The target was YoeB, a putative bacterial mRNA interferase.

Target sequence: MEIVLLEQARRDRDYWKRTGNKQIMRRISALLADIVEHPFTGIGKPEPLKGPLQGKWSRRIDKEHRLVYSVANGMIYVYVFSLRFHYAR

Starting nanobody, numbered sequentially rather than by an antibody scheme: QVQLVESGGGLVQPGGSLRLSCAASGFIFGNAAINWVRQPPGKGLEWVSGIDIPLDFTTYADSVEGRFTIIRDNDKKMVYLQMTSLKTEDTAVYYCARYVSRGGRLGLGHEGQGTQVTVSS

Every structure described here, and every gain, loss or tie in binding, was estimated by computation rather than measured.

The first mutant made the edit N31Y in the starting nanobody, which served as the current lead. Binder N31 had hydrogen-bonded to the backbone of target M1 and I3 and rested against E2 and I3. The predicted affinity for N31Y was compromised, and the edit was dropped. The mutant could not be placed reliably on the target. A likely reason was that a bulky ring could not reproduce the small amide's bonds to the backbone.

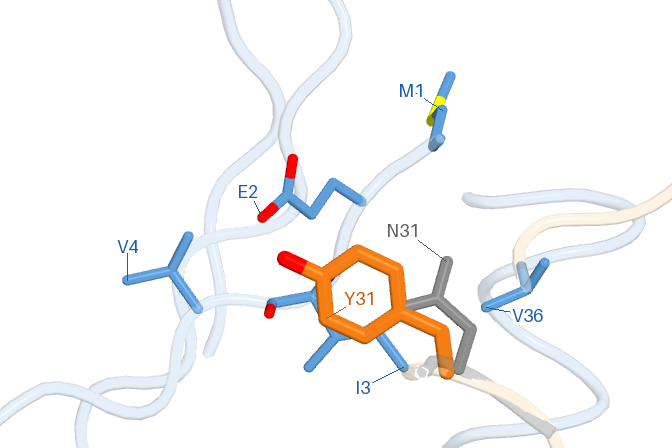
N31Y laid onto the lead's pose, with the old side chain gray, the new one orange and target M1, E2, I3, V4 and V36 blue. Throughout, dashed lines are the polar contacts of just the one model drawn; the text goes by what most predictions agree on, which may be fewer bonds.

The next mutant combined L55K and Y99R. Binder L55 had nestled among target R13, M25, I28, S29, L32 and F81, with a backbone hydrogen bond to K17, while binder Y99 lay against target A30 and A33. Following these edits, predicted binding to the target was reduced. No dependable complex emerged. Burying a lysine in a largely hydrophobic pocket was a plausible cost, though the two edits were not separated.

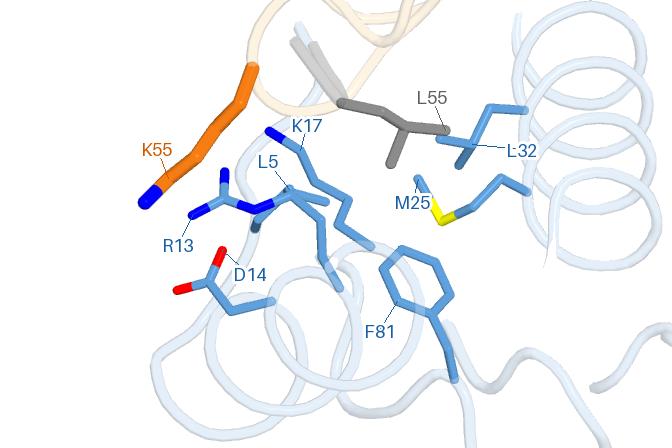
L55K laid onto the lead's pose, among target residues including R13, M25, L32 and F81.

I28T, D52Y, P54V and G104Y came together. Binder I28 had touched target M1 and E2, and binder D52 had hydrogen-bonded to target S29. Binder P54 only grazed target I3, L5 and R13, as binder G104 did target G42 and I43. With these edits, the modelled complex seemed more loosely bound. Its geometry was uncertain, and the loss could not be assigned to any one edit.

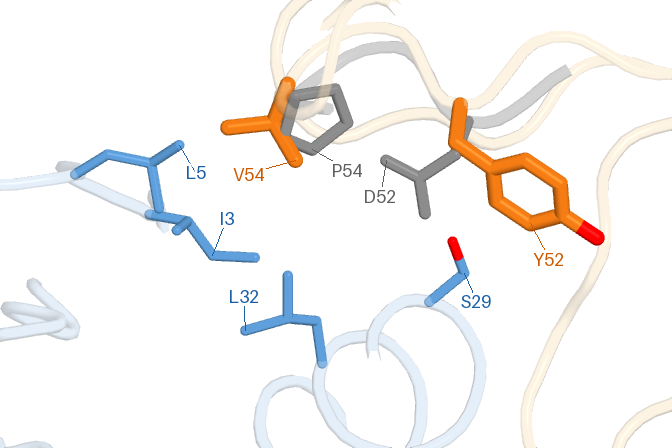
P54V and D52Y with target I3, L5, S29 and L32.

F57L replaced a binder ring that had lain against M25 and R26 on a target helix. I'd call F57L a predicted loser for binding the target. Its new contacts could not be established. Since leucine kept the position hydrophobic, the result suggested that the ring's size or flat face also mattered.

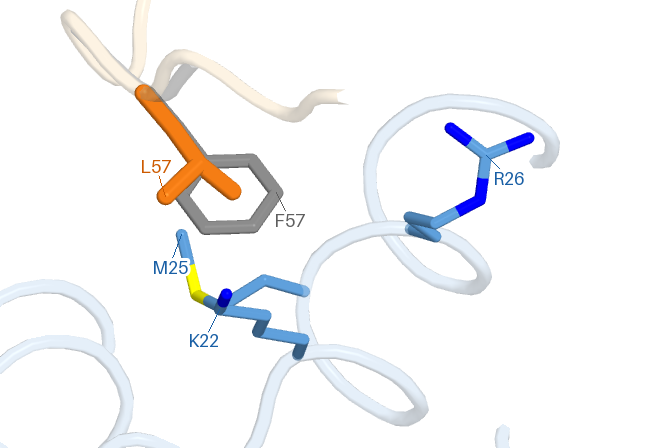
F57L laid onto the lead's pose, beside target K22, M25 and R26.

N31F and F57V changed both the amide bonded to the backbone of target M1 and I3 and the ring beside target M25 and R26. Computed affinity for the pair fell below that of the current lead. No trustworthy arrangement was found. Either edit could have contributed, as phenylalanine offered no side-chain hydrogen bonds and valine had less surface to lay on the helix.

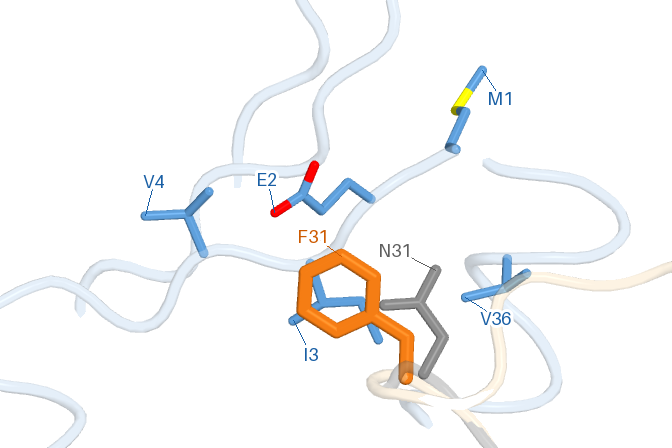
N31F laid onto the lead's pose, near target M1, E2, I3, V4 and V36.

Another mutant carried L55G, Y99D, S101D and L106I. Binder L55 had filled the pocket around target L32 and F81, and binder Y99 had covered target A30 and A33. Binder S101 had hydrogen-bonded to target D34 and H38, and binder L106 had met target A30 and I43. Following these edits, expected binding was reduced, and the placement was unresolved. Glycine probably left the pocket empty, and the new aspartates may have been repelled by target D34 and E37.

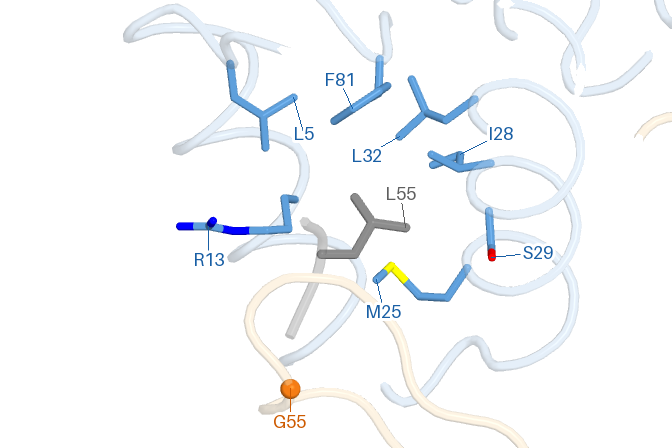
L55G laid onto the lead's pose, with target residues including M25, I28, L32 and F81.

L55Q and G104R altered the same pocket leucine and the glycine that skimmed target G42 and I43. With both edits, the predicted complex seemed less tightly bound than the current lead. There were no reliable contacts to inspect. Glutamine's polar amide may have suited the pocket poorly, although a cost from the arginine could not be excluded.

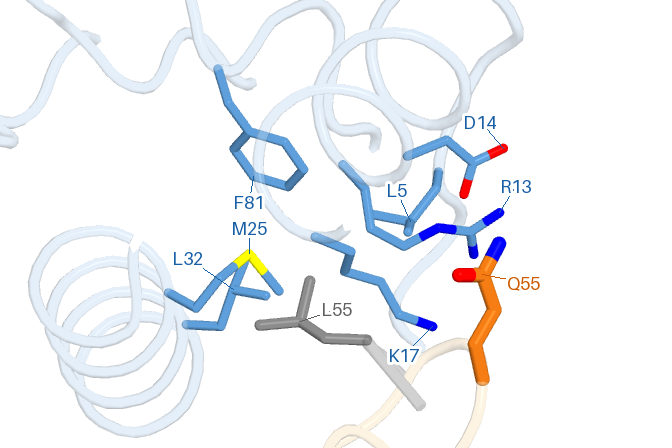
L55Q laid onto the lead's pose, with target residues including R13, K17, L32 and F81.

N31D and D52E edited the binder's hydrogen-bonding partners for the target's N-terminal backbone and for target S29, respectively. On the prediction, I'd call this pair a loser for binding. The binding mode was unclear, but chemistry offered possible reasons. Aspartate lacked asparagine's hydrogen-bond donor and brought a negative charge near target E2, while the longer glutamate may have misaligned the bond to target S29.

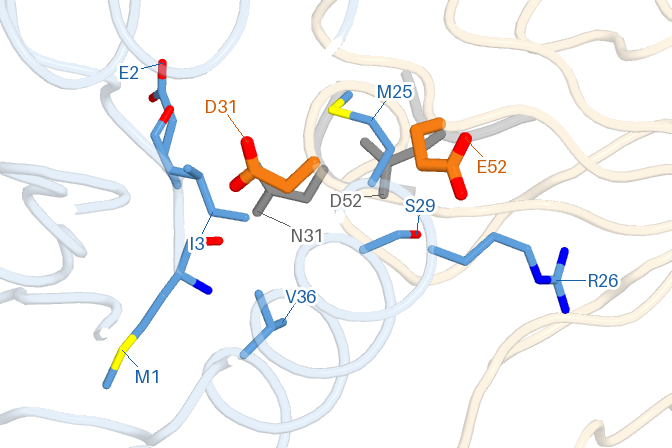
N31D and D52E laid onto the lead's pose, with target residues including M1, E2, I3 and S29.

F57D put a carboxylate in place of the ring that touched target M25 and R26. Predicted affinity for F57D was compromised, so the starting nanobody remained the current lead. The mutant had no convincing placement. Any attraction to target R26 apparently failed to repay the lost nonpolar surface, in keeping with the leucine result at this position.

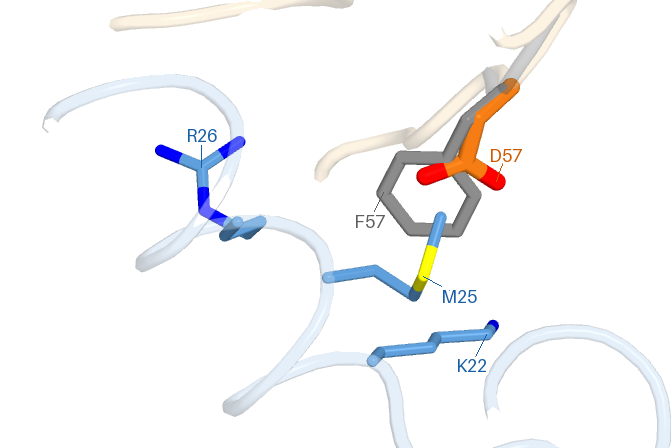
F57D laid onto the lead's pose, beside target K22, M25 and R26.

P54L was paired with R98L. Binder P54 had made only glancing contact with target I3, L5 and R13, and binder R98 had formed a salt bridge with target E37. Following these edits, predicted binding was greatly enhanced, and the mutant became the current lead. Binder L54 now pressed against I3 and L5 on the target's strand. Binder L98 had no lasting target contact, and binder S101 lost its hydrogen bond and packing with target H38. Better hydrophobic coverage of the strand seemed the likeliest source of the gain, though neither edit was tested alone.

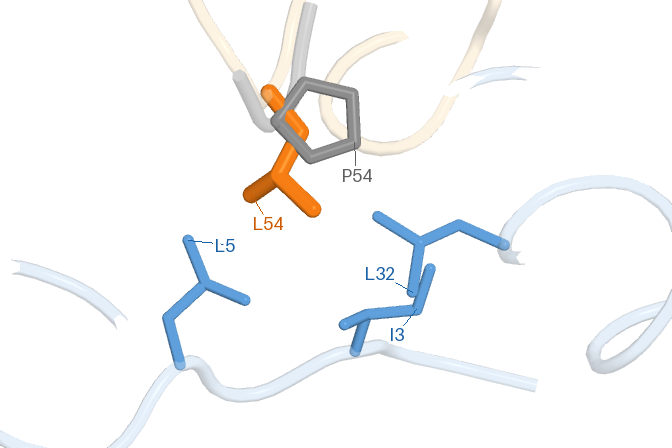
P54L with target I3, L5 and L32.

N31F was then made by itself in this lead, replacing the asparagine bonded to the backbone of target M1 and I3. With N31F, the modelled complex seemed far more loosely bound. The ring still lay against target E2 and I3, but the hydrogen bonds were gone, and binder I28 lost contact with target M1. This suggested that packing alone could not replace the amide's grip on the backbone.

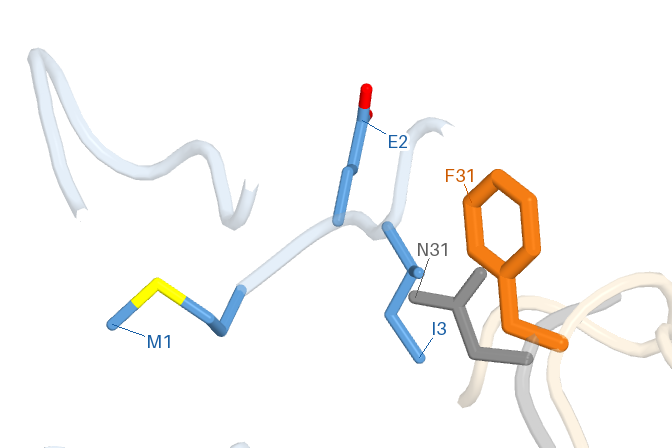
N31F with target M1, E2 and I3.

N31I and L55S exchanged that same asparagine and the leucine seated among target M25, I28, L32 and F81. I'd call the combination a heavy loser for predicted binding. The nanobody's position on the target became uncertain. Isoleucine could not supply the amide's bonds, and serine was probably too small and polar for the pocket, so two anchors may have failed together.

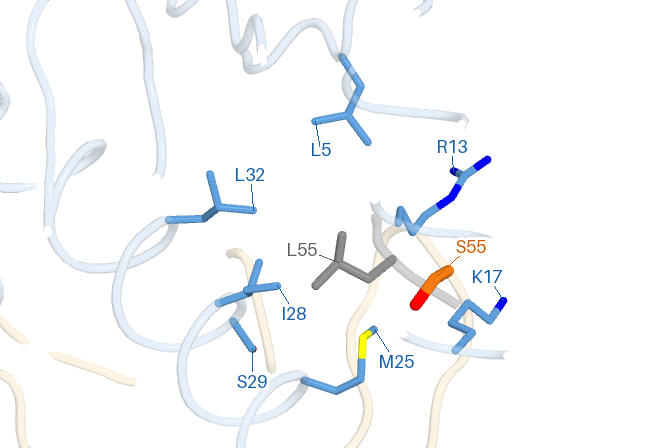
L55S laid onto the lead's pose, with target residues including R13, M25, I28 and L32.

Y99A removed the binder ring that had covered target A30 and A33. Predicted affinity for Y99A was essentially unaltered, and the current lead kept its tyrosine. The alanine made no consistent target contact, and binder W47 lost its contact with target R26. The contacts did not explain the tie, though it implied that this ring added little net binding in that design.

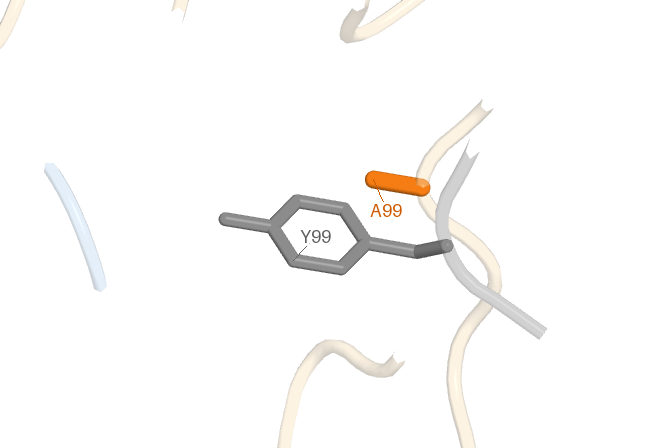
Y99A, with the earlier binder laid onto the new pose and no target residue close enough to draw.

I28T and D52N were made together. Binder I28 had leaned on target M1 and E2, and binder D52 had touched and hydrogen-bonded to target S29. Following these edits, computed binding to the target was reduced. Binder N52 kept both interactions with target S29, while binder T28 only brushed target E2. Thinner packing at the target's N terminus or the loss of the aspartate's charge could have been responsible.

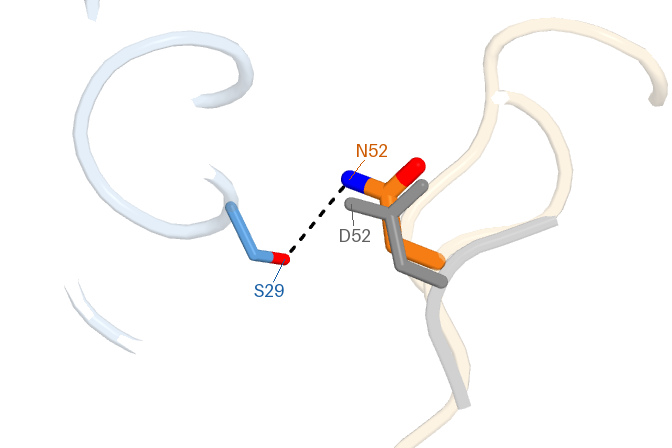
D52N beside target S29.

V100N changed a binder valine that had scarcely reached target E37. With V100N, the predicted complex seemed more tightly bound, and this mutant became the current lead. The asparagine also just skimmed target E37, but neighbouring binder Y99 gained contact with target S29. Direct contacts at the edited position did not explain the gain, which may have come from a shift in the loop.

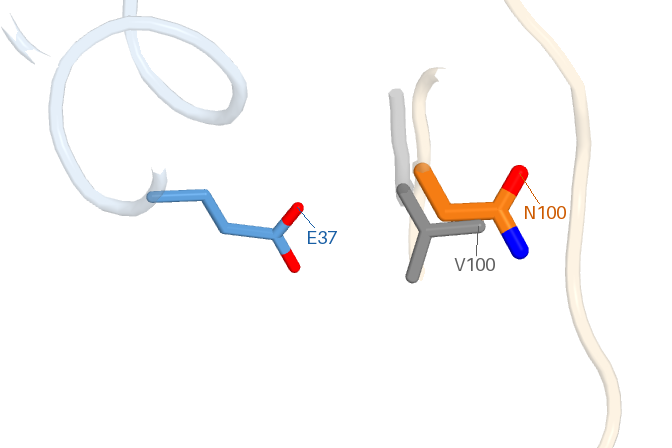
V100N beside target E37.

The next mutant carried G30R, D52Y, T58I and L98R, the last restoring the original arginine. Binder G30, T58 and L98 had made no stable target contacts, whereas binder D52 had hydrogen-bonded to target S29. I'd call this set a predicted winner for binding the target, and it became the current lead. Binder R30 formed a salt bridge with target E2, and binder Y52 traded the hydrogen bond for packing across target S29, L32 and A33. Binder I58 and R98 only grazed target M25 and E37, respectively.

The neighbours adjusted as well. Binder L55 gained contact with target L5 but lost its backbone bond to target K17, and binder F57 reached target R13 and K17. Binder I28 eased away from target M1, and binder L54 from target L5. The new salt bridge and broader helix coverage were plausible causes of the gain, but neither was isolated. D52Y had also appeared in an earlier losing mutant, a reminder that a combination's result need not hold for each edit in it.

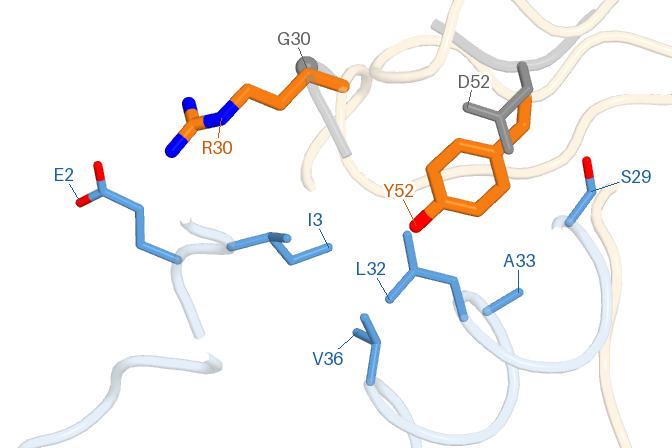
D52Y and G30R with target E2, I3, S29, L32, A33 and V36.

A32L enlarged a binder alanine that had no regular contact with the target. Predicted affinity for A32L was severely compromised, and the complex could not be modelled with confidence. Target contacts offered no explanation. The larger side chain may have crowded the nanobody's own loops and displaced the adjacent binder N31.

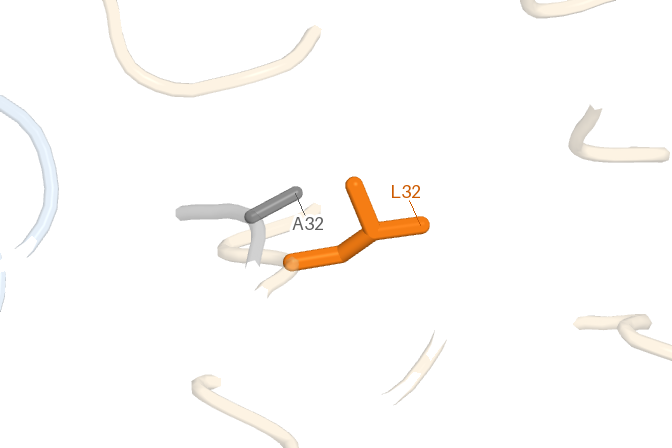
A32L, with no target residue close enough to draw.

I28T was tried alone, at a stage when binder I28 only brushed target M1. Following I28T, predicted binding was about the same, and the current lead kept its isoleucine. The threonine held no persistent target contact. The position seemed peripheral by then, although it could have mattered more in earlier leads, where it sat closer against the target.

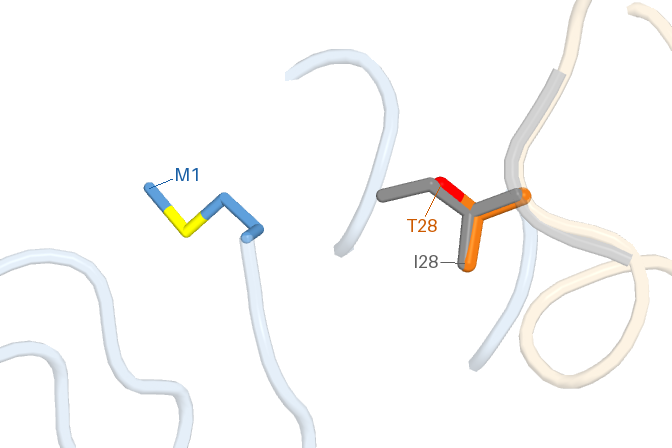
Binder edit I28T near target M1.

L55Y replaced the leucine that now sat against target L5, R13, L32 and F81. With L55Y, the modelled complex seemed far more loosely bound, and the edit was dropped. No credible placement remained. Tyrosine was probably too large for the pocket, and its hydroxyl may have been costly to bury.

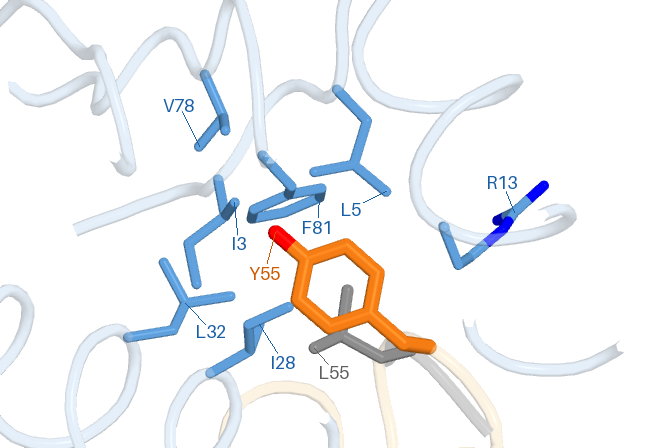
L55Y laid onto the lead's pose, with target residues including L5, R13, L32 and F81.

The best design overall carried G30R, D52Y, P54L, T58I and V100N. It was predicted to bind far better than the starting nanobody, through a confidently modelled interface.

Final sequence: QVQLVESGGGLVQPGGSLRLSCAASGFIFRNAAINWVRQPPGKGLEWVSGIYILLDFITYADSVEGRFTIIRDNDKKMVYLQMTSLKTEDTAVYYCARYNSRGGRLGLGHEGQGTQVTVSS

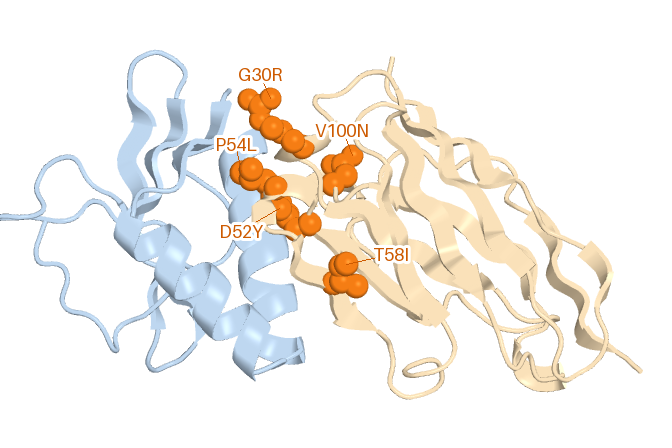
The whole final complex, with the target pale blue, the binder pale orange and the side chains that differ from the start as orange spheres.

Taken together, the predictions favored a binder anchored by N31, L55 and F57. Position 31 called for asparagine, able to hydrogen-bond to the target's N-terminal backbone. Position 55 called for leucine, sized to the pocket formed by target L5, R13, L32 and F81. Position 57 did best with phenylalanine, which ended up against target R13, K17, M25 and I28. Around these, the favored design placed leucine at 54 on target I3, tyrosine at 52 along target S29, L32 and A33, and arginine at 30 opposite target E2, though each succeeded only alongside other edits. Asparagine at binder 100 helped by itself, perhaps indirectly.

Polar contacts completed the modelled interface, without separate tests of their worth. Binder D56 paired with target K17, binder D62 and E65 with target K22, and binder S101 with target E37 and H38. Binder positions 28 and 99 each tolerated a smaller residue, although Y99 was tested before it gained a hydrogen bond to target D34. The predictions argued against replacing the amide at binder 31, adding bulk at 32, giving up the ring at 57, or putting a charged, polar, tiny or bulky aromatic residue at 55.